The surface this binder covers is built mostly from helices, with short loops along its edges. It belongs to a MarR family transcriptional regulator from Halomonas, and the sequence used here may be only one domain of that protein. MarR proteins are bacterial regulators that bind DNA.

Target sequence: MQVIGIPSGSEVKHSAYIDHIRSGACRRQQEAALAVLALSAQPLTRHEIAELAGMALSGACGRVAELLDLDYVEVAGTVKPAGVRSPRSTLQLTDKGRTEAARILEELAA

Starting binder, 65 residues: MTREELIERIEREFSPEQARPILRFLEVGAEGSGGNLPDFPEGMSVDDFFRNMRALVRLILELEQ

Predicted structure:
């Protein structure tokens, strides 16, 4: 990725090429969330994703919302922790998300 | 390789500070937290996560060769 890309919002795809320097941190957080879900044996809540990937809960919520919109992630079910008034969704990778996560994990192995 | 062997190798090969978040990751990924997590880990960043996961993946690949 060039330091300064050539952003044309409508022509830029959801891929590694879409990263701007400013948006690169968001892409890296998306990649961390995908990797966490790919390496987990079971679906995770947003709180779990945030803890494991080293991001603030608000960041994890934003990244998950983006990944849901991109169809990389889906809701698998819910849990209701003790002392929590509302159930929390658990999230898992879609087939599309698993393909993207595999590429991310392959880059880690390089 | 068994899960216990992997855990023992992680504890031997990594410092306690690096091993702790890796082992926590393996625990949550295997059993979940039931949605009940305490406070967020101190000092952890996304860059730390990728560094830790890269080290873990390399260890696994070495053990499987």
């Amino acid at each position: 990725m060039q330091v300064i890309g050539i952003p044309s919002g409508s022509e830029v795809k959801h891929s590694a090429y879409i990263d701007h320097i400013r948006s690169g941190a968001c892409r890296r957080q998306q990649e961390a969330a995908l990797a966490v879900l790919a390496l987990s044996a079971q679906p995770l809540t947003r709180h779990e994703i945030a803890e494991l990937a080293g991001m603030a809960l608000s960041g994890a919520c934003g990244r998950v919302a983006e990944l849901l919109d991109l169809d990389y992630v889906e809701v698998a079910g819910t849990v209701k922790p003790a002392g929590v008034r509302s159930p929390r969704s658990t999230l898992q990778l879609t087939d599309k998300g698993r393909t993207e996560a595999a590429r991310i994990l392959e880059e880690l192995a390089a | 390789m068994t899960r216990e062997e992997l855990i023992e190798r992680i504890e031997r090969e990594f410092s306690p500070e690096q091993a702790r978040p890796i082992l926590r990751f393996l625990e949550v990924g295997a059993e979940g937290s039931g949605g009940n997590l305490p406070d967020f880990p101190e000092g952890m960043s996304v860059d730390d996560f990728f560094r830790n996961m890269r080290a873990l993946v390399r260890l696994i690949l070495e053990l499987e060769q």

The middle of the target's surface is greasy: Ala32, Ala35, Val36, Leu39, Leu52 and Ala53 offer small and medium-sized nonpolar side chains. Charge surrounds them, with Glu48 and Glu51 on one side and Arg28 and Glu31 on another. The loop from Ser40 to Gln42 and the chain end around Ala109 and Ala110 expose backbone that can hydrogen bond.

In the starting design, helix 2 of the binder lay along the first part of this surface. Its Phe25 reached Val36, Leu39 and Leu52, and its Arg24 formed a salt bridge with target Glu51. A loop crossed Glu48 and Glu51, and helix 3 then placed Phe49 among Ala32, Ala35, Val36 and Ala53, with Phe50 beside it. The structures and outcomes described here all come from computation; none has been measured in a laboratory. Each variant was built on the running best, at first the starting design, and replaced it only if superior by the score.

The first variant was Phe40→Ile/Phe49→Met. In the binder's loop, Phe40 rested against target Glu51; in helix 3, Phe49 filled the nonpolar patch of Ala32, Ala35, Val36 and Ala53. The variant was inferior by the score, so the starting design stayed the running best. The model gave no reliable placement for either new side chain. One possible reason is the loss of flat aromatic rings at both sites, but the pair cannot show which loss mattered.

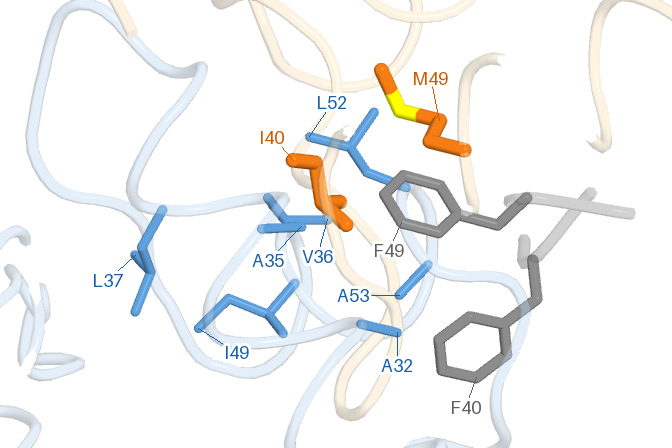
Phe40→Ile/Phe49→Met laid onto the earlier pose, with old side chains in gray, new ones in orange and target residues, among them Ala32, Ala35 and Val36, in blue. The close-ups each come from a single predicted structure, whose polar contacts are dashed; only those that persist from model to model count as bonds in the text.

Next came Ala30→Gln, in helix 2. Ala30 made only slight contact with target Ala41 and Gln42. The substitution was expected to help, and it became the running best. Gln30 still grazed the same two residues, so the contacts do not explain the gain; a longer polar side chain may simply suit this edge, where backbone is exposed.

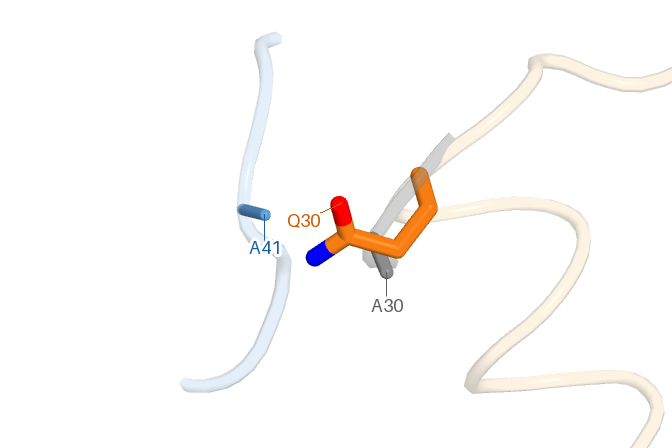
Ala30→Gln beside target Ala41.

Phe25→Tyr/Arg54→Trp changed both helices. Phe25 sat against target Val36, Leu39 and Leu52, while the side chain of Arg54 hydrogen bonded to the backbone of Leu108 and Ala110 and also lay against Leu108. By the score the variant was far inferior, and it was set aside. Neither new residue had a dependable modelled position. Tyr brings a polar hydroxyl to a nonpolar site and Trp removes a positive charge, so either change could plausibly have hurt.

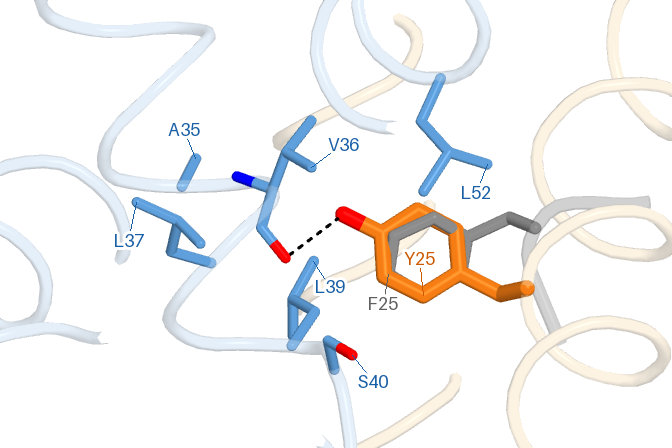
Phe25→Tyr near target Val36, Leu39 and Leu52.

The next variant, Arg24→Tyr/Gly29→Ala, stayed within helix 2. Arg24 held its salt bridge with target Glu51, and Gly29 was hydrogen bonded, backbone to backbone, with Gln42. The pair was superior by the score and became the running best. Tyr24 gave up the salt bridge but touched both Glu51 and Leu52. Ala29 rested on Ser40, and its backbone now hydrogen bonded with Ser40, Ala41 and Gln42. Elsewhere, Val57 lost its contact with Ala109. Added nonpolar contact may have repaid the lost charge pairing, though the two substitutions were not separated.

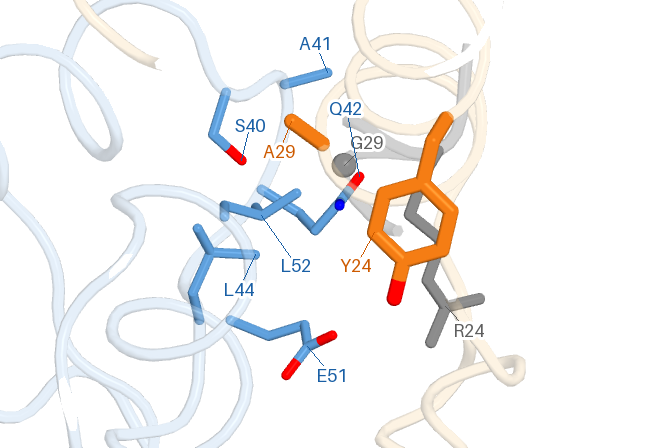
Arg24→Tyr/Gly29→Ala, with target Ser40, Ala41, Gln42, Glu51 and Leu52.

Val57→Leu/Leu61→Arg addressed the far end of helix 3, where both old residues only grazed target Ala109. This variant too was superior by the score, and it was carried forward. Leu57 now lay firmly against Ala109, as did Arg61, whose side chain also hydrogen bonded to the backbone there. Longer side chains probably reach this edge better, but the gain belongs to the pair.

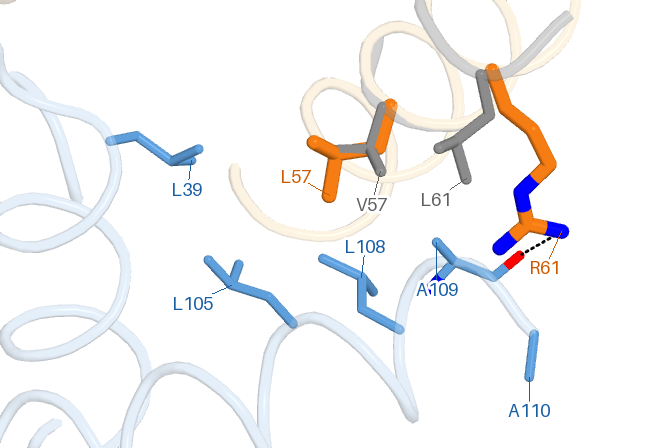
Val57→Leu/Leu61→Arg near target Leu105, Leu108, Ala109 and Ala110.

With Met44→Tyr/Ser45→Thr, attention moved to the turn leading into helix 3. Met44 lay against target Gly54, and Ser45 just brushed Ala53 and Gly54. The variant was predicted to be inferior, and the running best was kept. Tyr44 still covered Gly54 and Thr45 touched what Ser45 had, while Phe40 gained contact with Glu51. Asn36, however, lost both its contact with Pro81 and its side-chain hydrogen bond to the backbone of Ala82. The bulk of Tyr may have disturbed the loop.

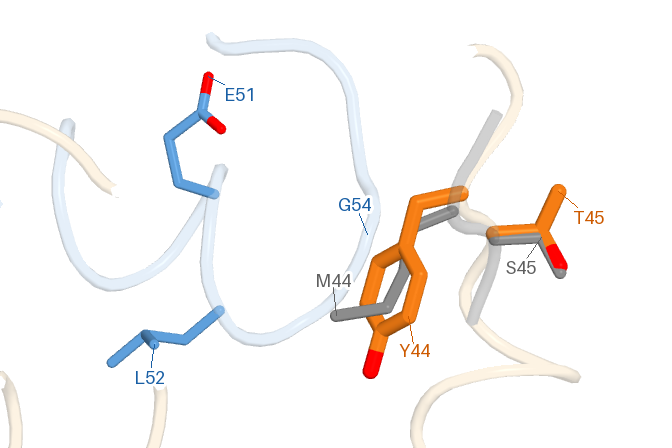
Met44→Tyr/Ser45→Thr near target Glu51, Leu52 and Gly54.

Gly32→Ser/Val46→Pro came next. Gly32 was a loop residue grazing target Gln42. Val46, at the start of helix 3, touched Arg28 and Met55 and shared a backbone-to-backbone hydrogen bond with Gly54. The result was far inferior by the score, and the variant was dropped. The modelled binder took up a different pose in which Pro46 had no lasting contact with the target and Ser32 only skimmed Glu48 and Val79. Proline's rigid ring restricts the backbone, a likely problem at a position that bonds through its backbone, although Ser32 may have contributed.

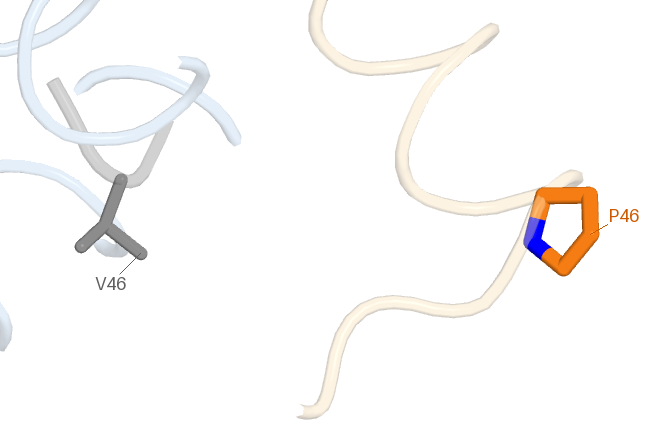
Val46→Pro, with the old binder laid onto the new pose and no target residue close enough to be drawn.

Phe49→Trp was tried alone, at the residue nestled among target Ala32, Ala35, Val36 and Ala53. It was expected to hurt badly, and the running best did not change. Trp49 kept all four contacts and even added a side-chain hydrogen bond to the backbone of Leu52. Yet Met53 lost Leu39, and Arg61 lost its hydrogen bond to the backbone of Ala109. The larger ring system was probably too big for the space, shifting its neighbors.

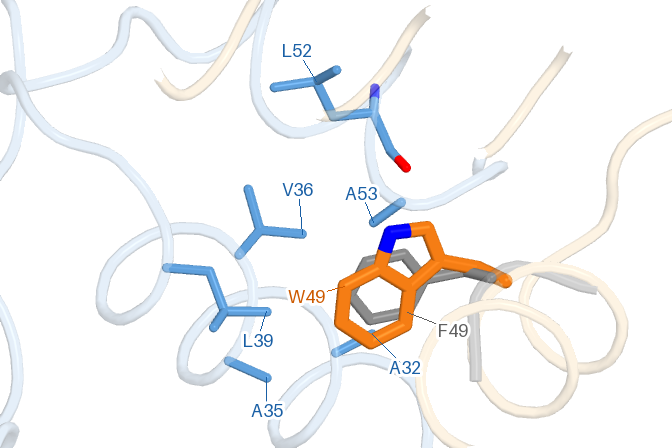
Phe49→Trp among target Ala32, Ala35, Val36, Leu52 and Ala53.

The same position changed again in Gln30→Phe/Phe49→His. By now the side chain of Gln30 was modelled hydrogen bonding to the backbone of target Leu39, and Phe49 held its usual nonpolar patch. This variant was far inferior by the score and went no further. No trustworthy position emerged for Phe30 or His49. His is smaller and more polar than Phe, a poor match for Ala and Val, while Phe30 cannot make the side-chain hydrogen bond of Gln; the two effects cannot be divided.

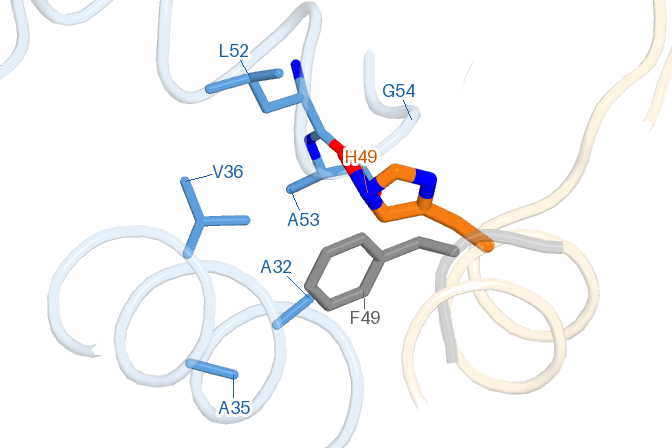
Phe49→His near target Ala32, Ala35, Val36 and Ala53.

In Ala29→Leu/Leu37→Glu, Ala29 began with its backbone hydrogen bonded to Ser40, Ala41 and Gln42 of the target and its methyl group against Ser40. Leu37, in the loop, lay over Glu48 and Glu51. The score placed the variant far below the running best, which was retained. The pose shifted; Leu29 kept Ser40 and a backbone hydrogen bond to Gln42, but Glu37 found no stable partner. Putting a negative charge beside two target glutamates invites repulsion, and the bulk of Leu29 may have added to the harm.

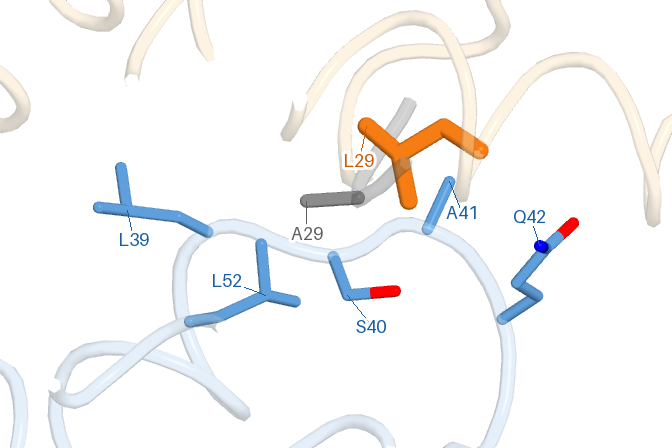
Ala29→Leu near target Leu39, Ser40, Ala41 and Gln42.

Ala29→Leu/Gln30→Glu paired the same Leu with a change next door, where the side chain of Gln30 hydrogen bonded to the backbone of target Leu39. Again the variant was expected to hurt greatly, and it was not adopted. The modelled positions of both new residues were too uncertain to read. A large side chain where Ala sat close to the target is a reasonable suspect, but Glu30 also introduced a charge.

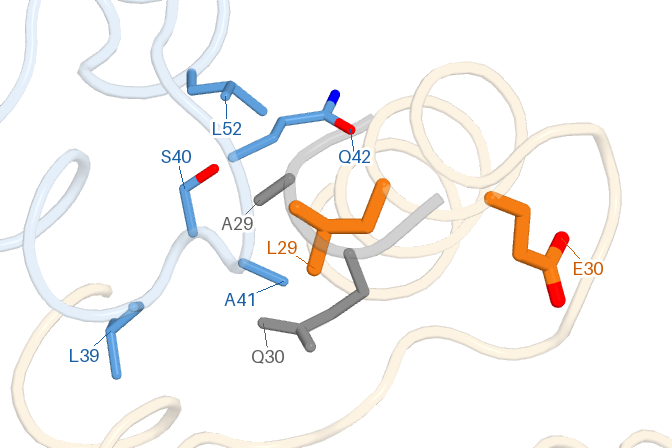
Ala29→Leu/Gln30→Glu near target Leu39, Ser40, Ala41 and Gln42.

Phe50→Glu/Arg61→Phe altered helix 3 twice. Phe50 covered target Arg28, Glu31, Ala32 and Leu108, and Arg61 both touched Ala109 and hydrogen bonded to its backbone through its side chain. The variant proved far inferior by the score, leaving the running best in place. Neither replacement could be placed with confidence. Glu50 would trade a broad nonpolar surface for a charge near Glu31, which probably outweighs any attraction to Arg28; the part played by Phe61 is unknown.

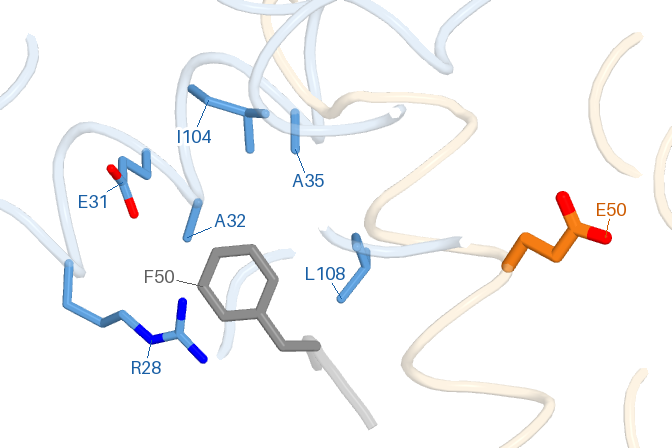
Phe50→Glu laid onto the earlier pose, near target Arg28, Glu31, Ala32 and Leu108.

Glu31→Asp/Ser45→Thr was a pair of small changes at residues with little contact: Glu31 brushed target Gln42, and Ser45 brushed Ala53 and Gly54. It was superior by the score and became the running best. Both new residues touched just what the old ones had, so the contacts offer no explanation, and neither substitution can be given the credit.

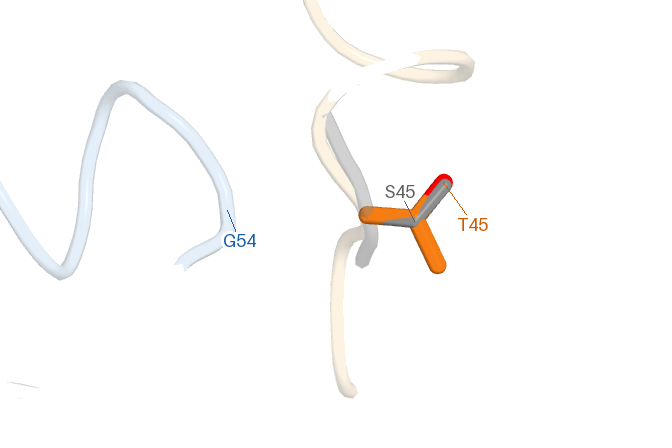
Ser45→Thr near target Gly54.

Ala29→Thr/Ser33→Lys returned to helix 2 and the loop after it. Ala29 had its backbone hydrogen bonds and its contact with target Ser40, and Ser33 hydrogen bonded to Glu48. The score hardly moved, and the running best was retained. Thr29 reproduced every contact of Ala29. Lys33 held nothing steadily, despite its charge being opposite to that of Glu48, and Asn36 lost Pro81 and Ala82, while Tyr24 gained a hydrogen bond to Glu51. These gains and losses may roughly cancel.

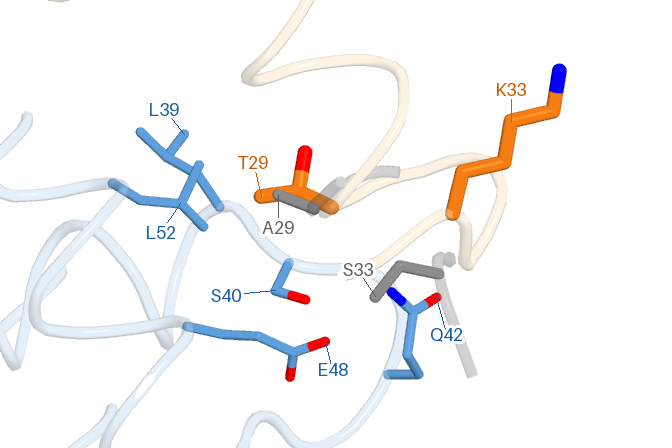
Ala29→Thr/Ser33→Lys near target Ser40, Gln42 and Glu48.

Phe40→Ile/Met44→Tyr combined two loop positions, Phe40 grazing target Glu51 and Met44 lying on Gly54. This variant was inferior by the score and was not kept. Ile40 settled against Glu51 and Tyr44 stayed on Gly54, but hydrogen bonds were lost elsewhere: from the backbone of Ala29 to Gln42, from the side chain of Gln30 to the backbone of Leu39, and from the backbone of Gly35 to Glu48. Tyr's extra size may have cost more than the local contacts reveal.

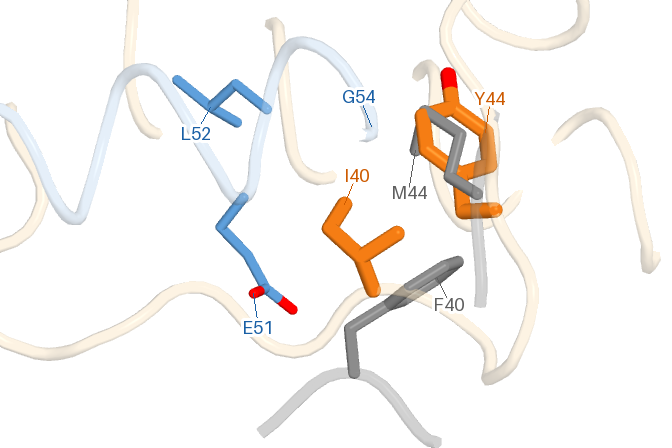
Phe40→Ile/Met44→Tyr near target Glu51, Leu52 and Gly54.

Tyr24→Trp/Ala29→His enlarged two side chains on helix 2. Tyr24 lay on target Glu51 and Leu52, and Ala29 kept its backbone hydrogen bonds and its place on Ser40. The variant was expected to hurt severely, and the running best stood. Trp24 lost steady contact altogether. His29 touched Leu39 and Ser40 and hydrogen bonded through its side chain to the backbone of Ser40, but the backbone hydrogen bonds of Ala29 were gone, as were those from Val28 to Gln42 and from the side chain of Gln30 to Leu39. Excess bulk close to the target is the likeliest cause, at one site or both.

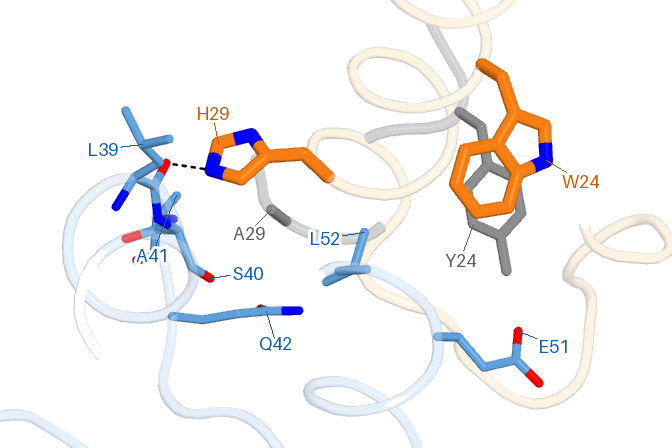
Tyr24→Trp/Ala29→His near target Ser40, Gln42, Glu51 and Leu52.

Met44→Tyr was then tested by itself, with Met44 again resting on target Gly54. On its own it was still inferior by the score, and Met44 remained. Tyr44 kept Gly54 and Val46 gained Met55, but Gly35 lost its backbone hydrogen bond to Glu48, and Asn36 lost Pro81 and Ala82. The larger, stiffer side chain seems to fit this turn less well than flexible Met.

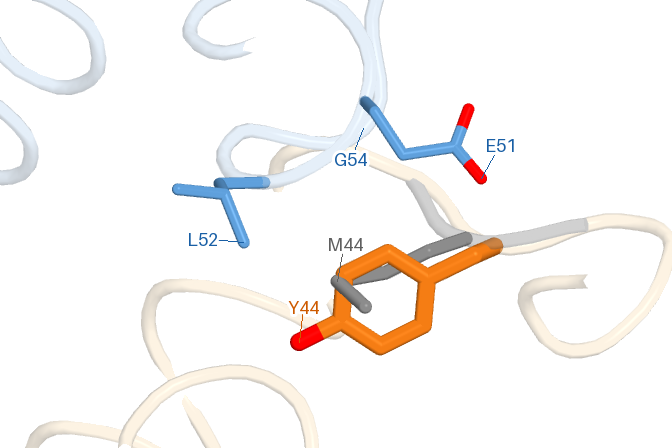
Met44→Tyr near target Glu51, Leu52 and Gly54.

Gly34→Ala/Met44→Tyr added a methyl group in the loop, where Gly34 skimmed target Val79 and Pro81, while Met44 once more covered Gly54. The variant was inferior by the score, and the running best was unchanged. Ala34 and Tyr44 touched the same residues as before, and Val46 gained Met55. The contacts do not account for the drop, though Tyr44 had also been unfavorable alone.

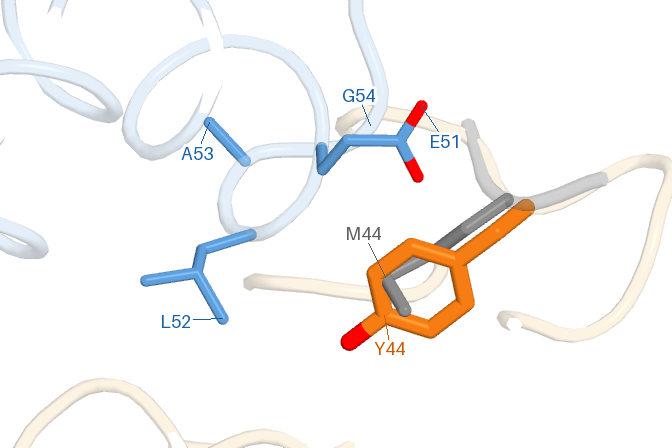
Met44→Tyr from the variant with Gly34→Ala, the old binder laid onto the new pose, near target Glu51, Ala53 and Gly54.

The overall best was therefore the variant that introduced Glu31→Asp/Ser45→Thr. It also carried Arg24→Tyr, Gly29→Ala, Ala30→Gln, Val57→Leu and Leu61→Arg, and was far superior to the starting design by the score.

Final binder: MTREELIERIEREFSPEQARPILYFLEVAQDGSGGNLPDFPEGMTVDDFFRNMRALLRLIRELEQ

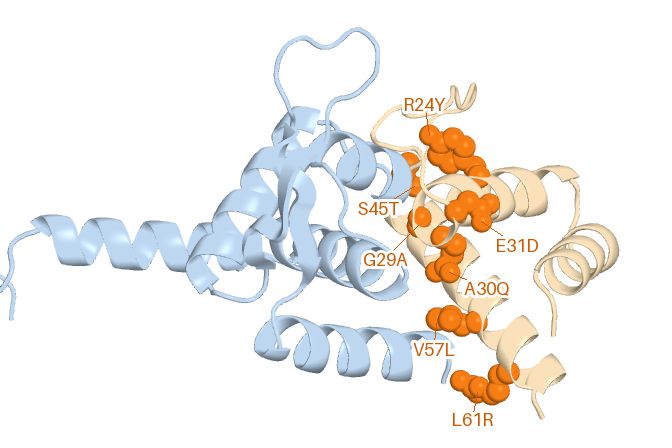
The whole final complex, with the target in pale blue, the binder in pale orange and the side chains that differ from the start as orange spheres.

For this target, the predictions favor a nonpolar core edged with polar contacts. Phe49 is the clearest anchor: among Ala32, Ala35, Val36 and Ala53, Trp alone was strongly unfavorable, and Met and His fared poorly in pairs. Phe25 and Phe50 appear to want nonpolar aromatic side chains too, though Tyr25 and Glu50 were each tested only alongside another change. Position 29 seems to want a small residue close to the target's Ser40 to Gln42 loop. Ala came in with a gain and Thr was tolerated, while every variant with Leu or His there fell far behind, always with a second substitution present.

Around that core, Gln30 is favored on its own evidence, and its side chain can reach the backbone of Leu39. Tyr24 suits the ground between Glu51 and Leu52, and Leu57 with Arg61 suits the edge at Ala109, but these came in as parts of pairs. Met44 is preferred to Tyr over Gly54, since Tyr lowered the predicted ranking alone and in every combination tried. What to avoid follows with varying certainty: oversized side chains at tight contacts, most clearly Trp49; probably negative charge facing Glu48 and Glu51; and probably proline at position 46, where the backbone itself bonds to Gly54.